# Refining a minibinder against a bacterial metallo-hydrolase

The starting design is a 67-residue minibinder that lays two helices across a bacterial MBL fold metallo-hydrolase.

Target sequence: MIFEQIENGGDRNFGYLVADEKTRKAAAVDPSYRPEYYIHRAGELDVELACIICTHSHHDHVNGNDHLIEELGLDVVMYRDAEYFYDIEVTDGEIFRLGELELAVIHTPGHCEDGMCLLTEDKLITGDTLFVGKVGGTATEEEARKEYDSLRRLMELDDEIGVYPGHDFGVKPTSTIGYERNHNPFILQPTFADFLHLKENWLAYKVQHNIP

Starting binder: RLTPEQRERFRELYREFFLDAGNEFERLILEARDDGDPDADDDDYEGMRRAFNEFVTSIILDFIFRR

Computed backbone of the complex, before any changes:
């Protein structure tokens, strides 16, 4: 597998180029503000961009899609009932195939109802559900509950699975499930009430612990 | 669920009216953070982004379904 984390501009947006080495088929994941770079990088790697995959429908993750569609005619892959246009829908537990490469879809509602993670080999693209040492923002208690449940589900994955977030919001650009399970202050909360309390007091917590 | 024709209309409305506006909204959030605005920490940005995106989507769907 070819797997590259790309600094996509905006508010430290991360996107990904994922390619099957055998078929040379590639996906642009969350192309954001740098859609042209994916075309350039695919040429450098001798891979063919075959689709766009968006982890969720928020503007800063989908705003590069139109450029790639106009240049290359790519299909857009999104979670079922995404609040953005897409050509191919995926659902929880589905295996999306990129050539011979397999991307397992994990529905992670909370931050965004159509939010999903993509597990491929030992790498988890987490979008805005899980960051390094942080979690996605939520507007309501109901959404925070969904995010809490989604995060607990992700923590059932093997320790060595790499965490590849939608933004560079942590002290490192990547992490692992094992590291986040043992160090992420939101994951460490034993109950939803504690999780919600931390969300409501996050600014103060960051100051106390010198978190940026 | 949108039909294929409605999905293409969504794309056209988004490109015509909201792609540049969304990019400008993201730029303004970044400026608020750079100015030391307390509402502009990393997690608050995600809340503001979602509120904007829900607003834009609501407007586009109203145009698609309210003809």
């Amino acid at each position: 597998m070819i797997f590259e984390q790309i600094e996509n501009g905006g508010d430290r947006n991360f996107g990904y180029l994922v390619a099957d080495e055998k078929t040379r088929k590639a996906a642009a994941v969350d192309p954001s503000y740098r859609p042209e770079y994916y075309i350039h990088r695919a040429g450098e790697l001798d891979v063919e961009l075959a689709c766009i995959i968006c982890t969720h429908s928020h503007h800063d993750h989908v705003n590069g899609n139109d450029h790639l569609i106009e240049e290359l005619g790519l299909d857009v892959v999104m979670y079922r009932d995404a609040e953005y246009f897409y050509d191919i829908e995926v659902t929880d537990g589905e295996i999306f195939r990129l050539g011979e490469l397999e991307l397992a879809v994990i529905h992670t509602p909370g931050h965004c109802e159509d939010g999903m993670c993509l597990l491929t080999e030992d790498k988890l693209i987490t979008g805005d559900t899980l960051f390094v040492g942080k979690v996605g923002g939520t507007a309501t208690e109901e959404e925070a509950r969904k995010e809490y449940d989604s995060l607990r589900r992700l923590m059932e994955l093997d320790d060595e699975i790499g965490v590849y977030p939608g933004h560079d919001f942590g002290v490192k650009p990547t992490s692992t499930i094992g590291y986040e399970r043992n160090h992420n202050p939101f994951i460490l909360q034993p109950t939803f009430a504690d999780f919600l309390h931390l969300k409501e007091n996050w600014l103060a917590y960051k100051v106390q612990h010198n978190i940026p | 669920r949108l039909t294929p024709e409605q999905r293409e209309r969504f794309r056209e409305l988004y490109r015509e009216f909201f792609l540049d506006a969304g990019n400008e909204f993201e730029r303004l959030i970044l400026e608020a953070r750079d100015d030391g605005d307390p509402d502009a920490d990393d997690d608050d940005y995600e809340g503001m982004r979602r509120a904007f995106n829900e607003f834009v989507t609501s407007i586009i769907l109203d145009f698609i379904f309210r003809r």

Helix 1 runs from target Tyr84 and Phe85, past target His59, to target Asp11. Helix 2 reaches target His58, His111 and Glu143. Throughout, residues belong to the binder unless marked as the target's.

All structures and binding outcomes here are computer predictions, not measurements. Each candidate is built from the best design so far, called the baseline, and compared with it.

## Along the two helices

Editing arginine 15 to phenylalanine probably makes no real difference to binding. In helix 1, Arg15 forms salt bridges with target Asp66 and Glu70. The ring gives up both but still rests against target Asp66, suggesting that these charge pairs are dispensable. The baseline stays.

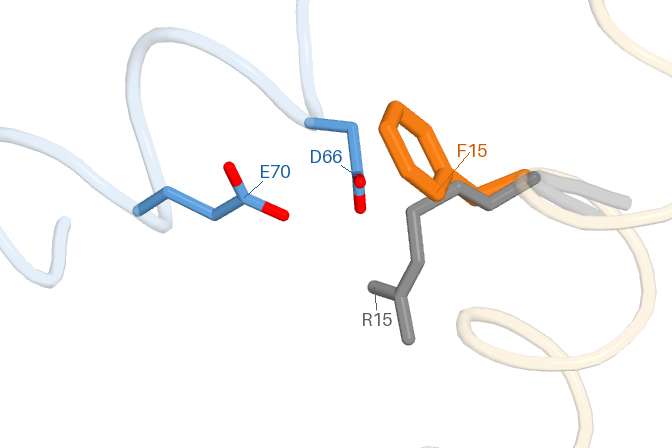
Arginine 15 to phenylalanine near target Asp66 and Glu70, with the old side chain gray, the new one orange and target residues blue. Each close-up shows one of several predicted models, with close polar atoms joined by dashes; a bond that most other predictions lack is treated as absent in the text.

The tyrosine 45 to glutamine variant's predicted affinity is maintained. Neither side chain makes a lasting target contact from this helix 2 position, which may explain the tolerance. The edit is not kept.

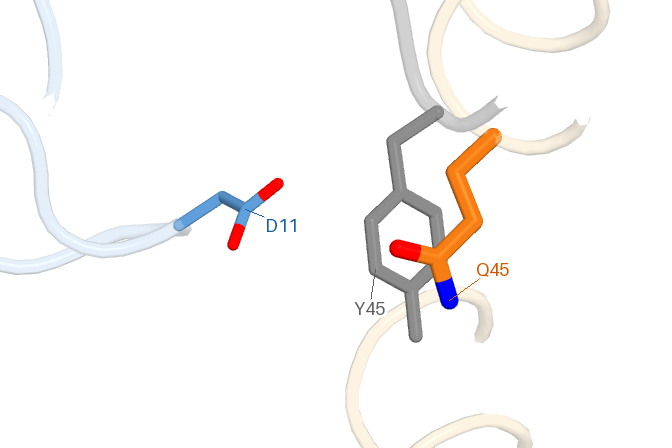
Tyrosine 45 to glutamine, shown with target Asp11.

Candidate 3, arginine 50 to threonine: modelled binding holds steady versus the baseline. Helix 2 loses a salt bridge to target Glu143, and the short threonine only grazes that residue and target His58 and His111. New hydrogen bonds, from Asp43 to the backbone of target Thr138 and from Asn53 to target Ser57, may compensate. Arg50 stays.

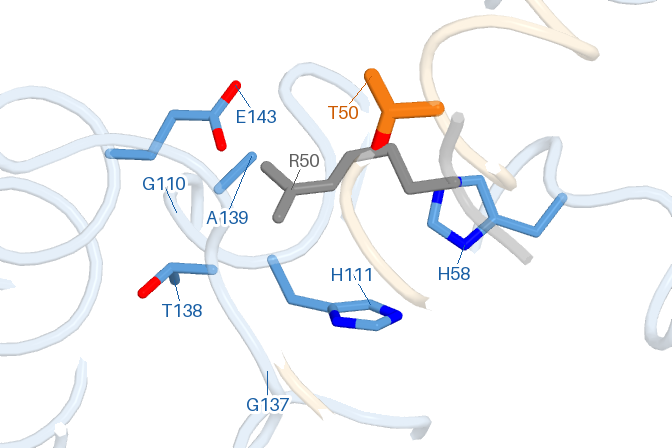
Arginine 50 to threonine among target His58, His111, Thr138 and Glu143.

Changing leucine 19 to glycine renders the binder less potent in the prediction. Leu19 leans on target Asn63, whereas glycine merely brushes target His59, and nearby Arg15 loses its packing against target Asp66. Lost surface and glycine's tendency to loosen a helix are both plausible causes. Leucine is retained.

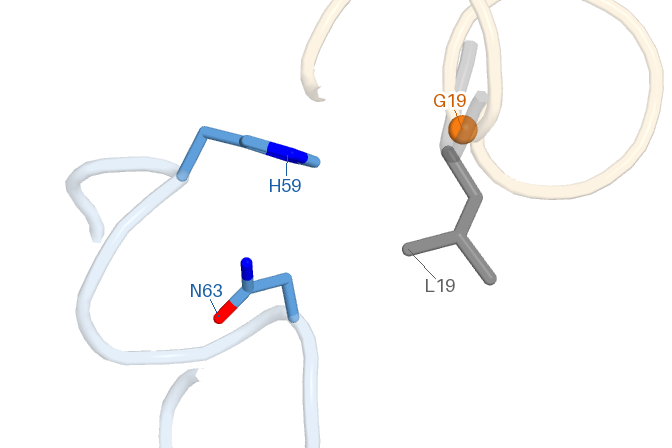
Leucine 19 to glycine beside target His59 and Asn63.

With proline 4 changed to phenylalanine, the binder is predicted to outperform the baseline. Pro4, early in helix 1, has no stable partner, but Phe4 settles against target Phe85, probably burying nonpolar surface on both rings. Glu8 also gains contact with target Phe85, and Arg50 hydrogen-bonds to the backbone of target Thr138. This candidate becomes the baseline.

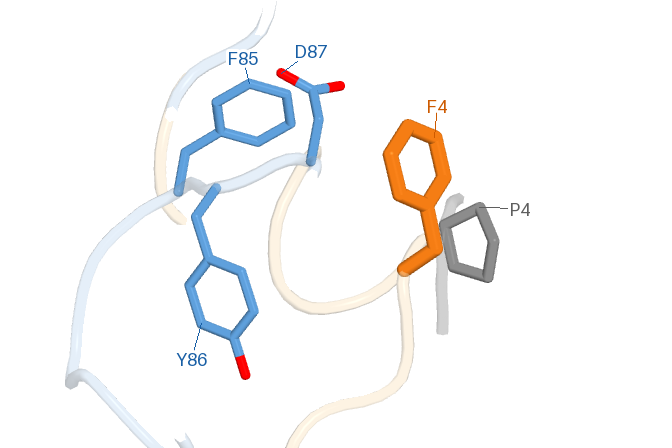
Proline 4 to phenylalanine beside target Phe85, Tyr86 and Asp87.

## Helix 1 opposite target His59 and Asp11

Editing asparagine 23 to aspartate probably leaves binding much as it is. The similarly shaped aspartate preserves the hydrogen bonds to target His59 and Asn63, and the lost contact with target Tyr33 appears to cost little. Asn23 remains.

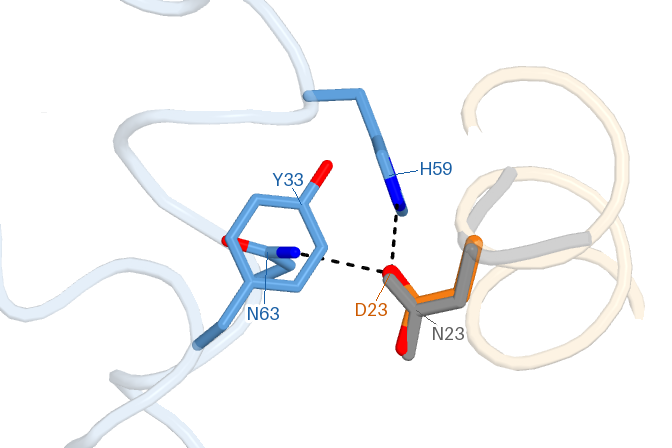
Asparagine 23 to aspartate with target Tyr33, His59 and Asn63.

For the variant combining leucine 30 to serine and arginine 33 to tryptophan, computed affinity decreases. Leu30 lies against target Gly10 and Asp11, while serine offers a hydrogen bond to the backbone of target Gly10 instead. Trp33 rests on target Arg12, removing a close pairing of positive charges but also the salt bridge to target Asp11. Losing hold of that aspartate may be the cost, though neither edit can be singled out. Both are dropped.

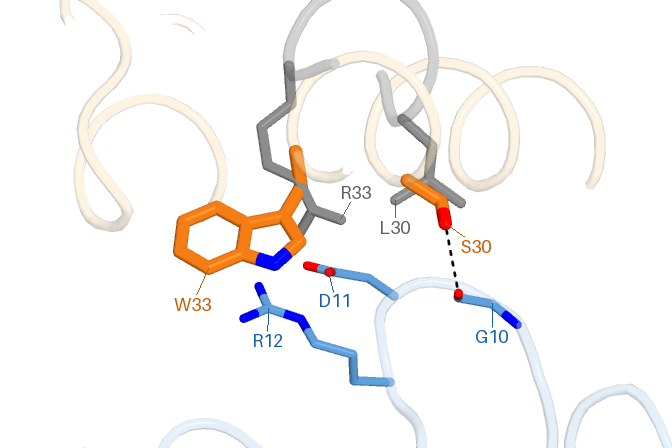
Leucine 30 to serine and arginine 33 to tryptophan near target Gly10, Asp11 and Arg12.

Candidate 8, glycine 22 to leucine: predicted binding deteriorates sharply versus the baseline. Gly22 sits just within reach of target His59, and the leucine variant cannot be placed reliably on the target. The helix probably passes too close here to admit a bulky side chain, so a light contact need not mean spare room. Gly22 stays.

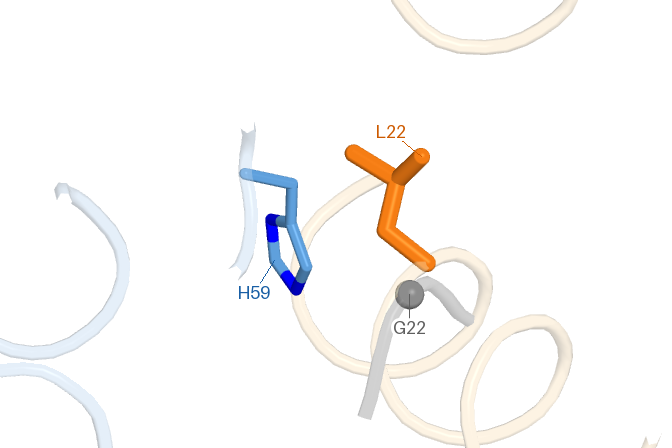
Glycine 22 to leucine next to target His59.

Changing tyrosine 14 to threonine is expected to render the binder far less potent. Tyr14 fits against target His59 and Tyr84 and hydrogen-bonds to the histidine. With threonine, no dependable bound arrangement emerges, presumably because a short, branched side chain cannot span those partners. The edit is discarded.

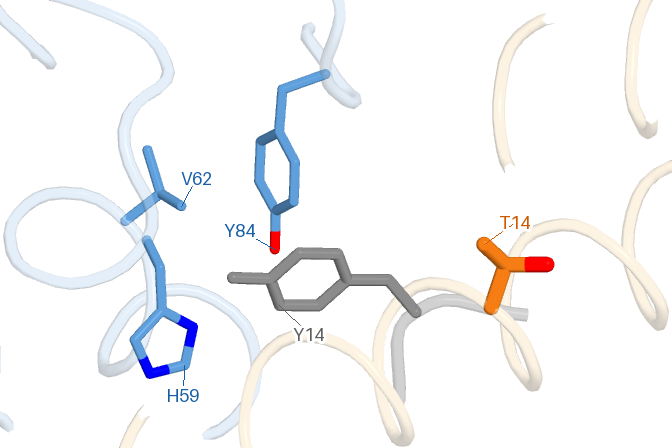
Tyrosine 14 to threonine, with the variant overlaid on the baseline's pose, near target His59, Val62 and Tyr84.

## Both helices and the loops they face

With tyrosine 14 to phenylalanine and arginine 50 to methionine in place, the binder falls far below the baseline in predicted binding. Phe14 lacks the hydroxyl and no longer holds target His59 or Tyr84. Met50 lies against target His58, His111, Gly137 and Thr138, without arginine's hydrogen bond to the last of these. The binder shifts, and Phe4 and Arg7 leave target Phe85. The missing hydroxyl is a reasonable suspect, but the pair does not isolate it. Neither edit is kept.

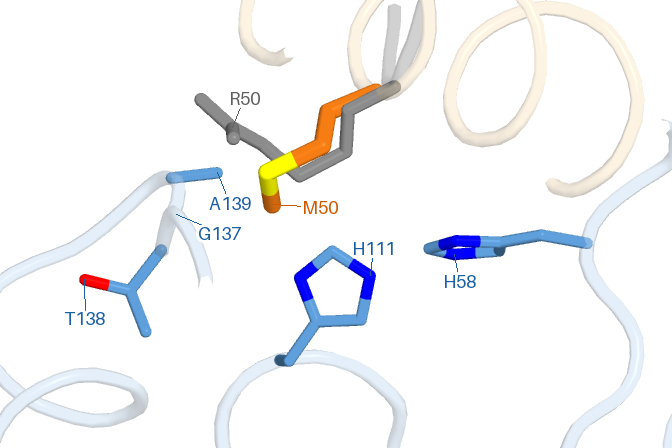
Arginine 50 to methionine among target His58, His111, Gly137 and Thr138.

Together, phenylalanine 10 to lysine and aspartate 43 to tryptophan probably impair binding severely. Lys10 keeps the ring's contact with target Tyr84 but not with target Glu83. Asp43 hydrogen-bonds to target Trp202, whereas Trp43 spreads over a patch including target Thr138, Leu196 and Lys199. The binder moves and Phe4 loses target Phe85, so the new contacts may come at the expense of the overall fit. Either edit could be responsible, and both are set aside.

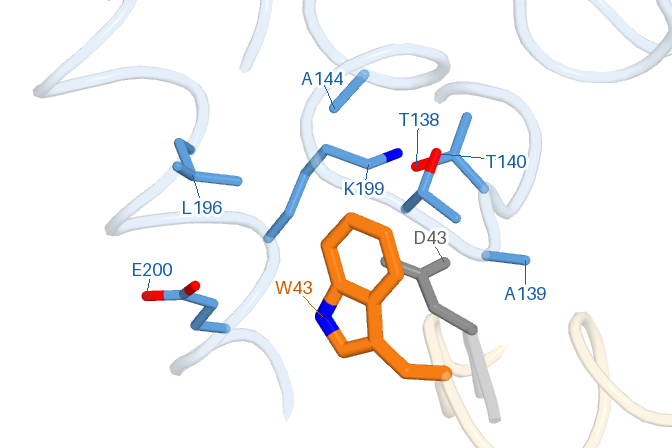
Aspartate 43 to tryptophan, with the old binder overlaid on the new pose, near target Thr138, Leu196 and Lys199.

The arginine 50 to asparagine variant's modelled affinity decreases. In this baseline, Arg50 lies along target Thr138 and Ala139 and hydrogen-bonds to the backbone there, while asparagine bonds to target His58 instead. Threonine was tolerated earlier, so shortening alone is no explanation. The loop contacts that Arg50 has since acquired may make it harder to replace, and it stays.

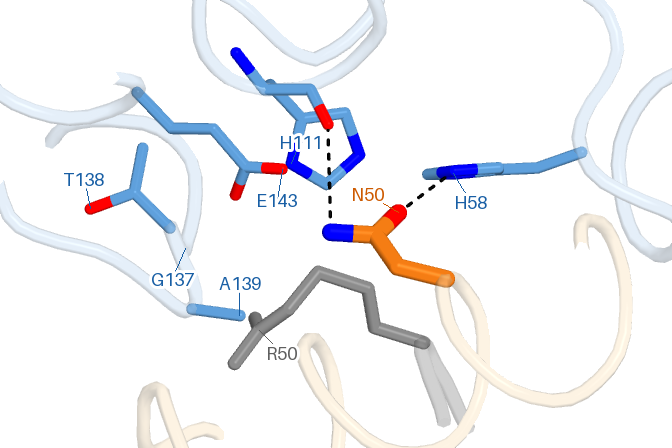
Arginine 50 to asparagine with target His58, Thr138 and Ala139.

Candidate 13, glutamate 26 to phenylalanine: computed binding improves over the baseline. In helix 1, Glu26 touches target Tyr33 and hydrogen-bonds to the backbone of target Asp11, but sits near that aspartate's negative charge. Phe26 instead covers target His59 and Asp60, and Phe52 also meets target His59. Relief of repulsion and added packing probably both help. Meanwhile, Arg50 moves its backbone hydrogen bond from target Thr138 to target His111. Phe26 joins the baseline.

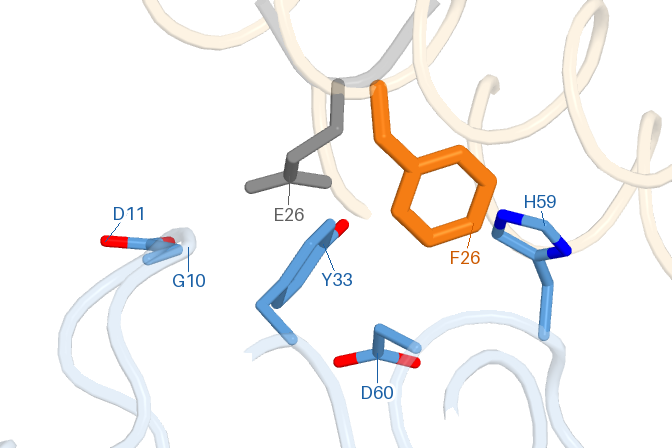
Glutamate 26 to phenylalanine among target Asp11, Tyr33, His59 and Asp60.

Changing glutamate 46 to aspartate renders the binder neither more nor less potent in the prediction. Both acids only skim target His111 and Gly137 from helix 2, so shortening the side chain seems to disturb little. Glu46 remains.

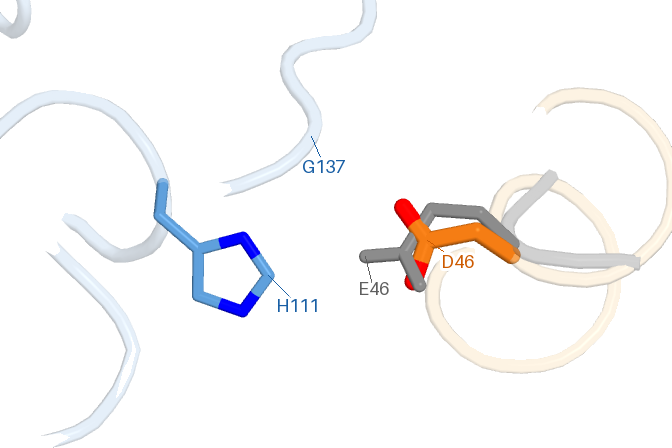
Glutamate 46 to aspartate near target His111 and Gly137.

## The binder's loops and the middle of helix 1

With arginine 1 to glycine and alanine 40 to leucine in place, the binder is predicted to outperform the baseline. Arg1 at this stage forms a salt bridge with target Asp81, which glycine hardly reaches. Ala40 grazes target Leu203, while Leu40 has no consistent partner. These contacts do not explain the gain, and neither loop edit can take sole credit. Both are carried forward.

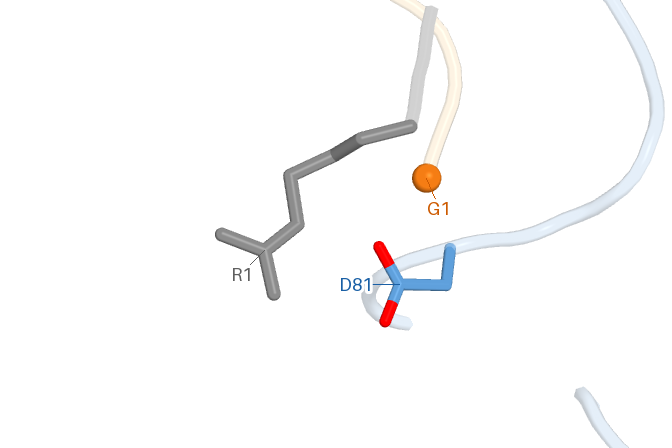
Arginine 1 to glycine beside target Asp81.

Editing glycine 1 to methionine probably impairs binding. Like glycine, methionine makes only glancing contact with target Asp81, and it adds equally faint ones with target Tyr86 and Glu89. Glu8 now approaches the like-charged target Asp87, but a similar pairing of Glu54 with target Glu143 disappears, leaving the cause unclear. Gly1 stays.

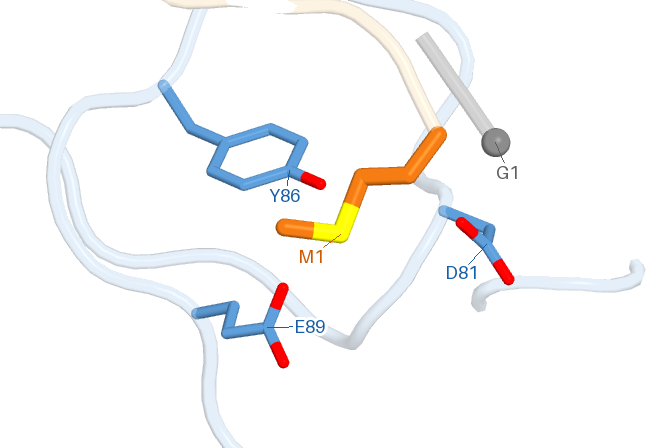
Glycine 1 to methionine near target Asp81, Tyr86 and Glu89.

When asparagine 23 to aspartate is made on this baseline, predicted affinity is maintained. The hydrogen bonds to target His59 and Asn63 again survive, suggesting that they matter more than the charge here. Asn23 is retained.

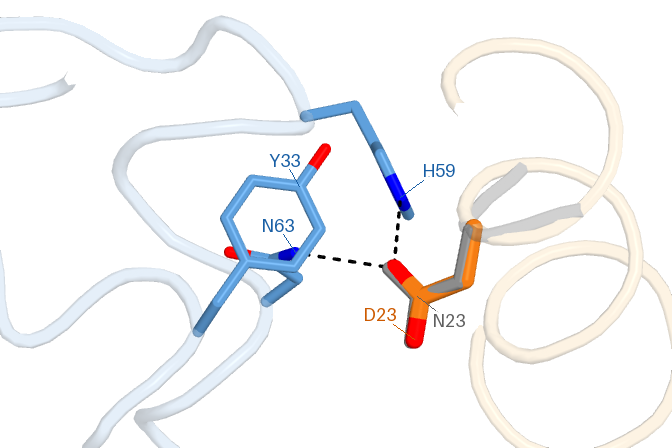
Asparagine 23 to aspartate beside target Tyr33, His59 and Asn63.

## The interface as a whole

The best design carries Gly1, Phe4, Phe26 and Leu40. Its interface is modelled with confidence, and its predicted binding is far better than the starting design's.

Best design: GLTFEQRERFRELYREFFLDAGNEFFRLILEARDDGDPDLDDDDYEGMRRAFNEFVTSIILDFIFRR

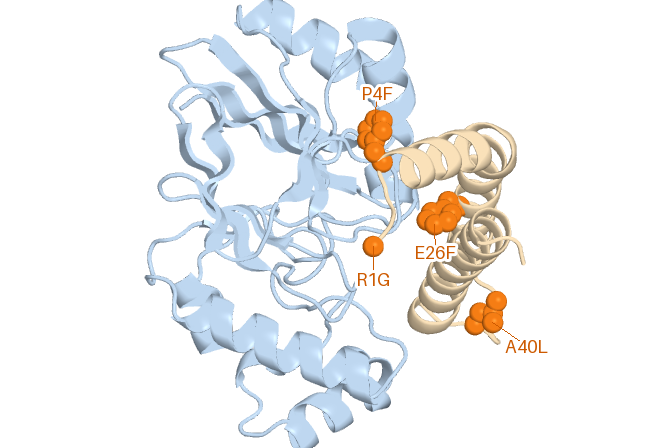
The whole final complex, with the target pale blue, the binder pale orange and side chains that differ from the start as orange spheres.

The predictions favor aromatic side chains along helix 1: Phe4 against target Phe85, Phe26 over target His59 and Asp60, and Tyr14 spanning target His59 and Tyr84 with its hydrogen bond intact. They also favor leucine at 19, tiny glycine at 22 and a small hydrogen-bonding residue, asparagine or aspartate, at 23. Leu30 and Arg33 are best kept as a pair against target Asp11. Arginine suits position 50, although threonine matches it in the starting design. Glycine is preferred to methionine at position 1, while Leu40 is supported only in combination with Gly1. Positions 15, 45 and 46 tolerate the substitutions tried.

The predictions argue against bulk at 22, glycine at 19, a short side chain at 14, asparagine at 50 and an acid at 26 near target Asp11. They also disfavor combinations, such as Lys10 with Trp43, that gain local contacts while drawing the start of helix 1 away from target Phe85.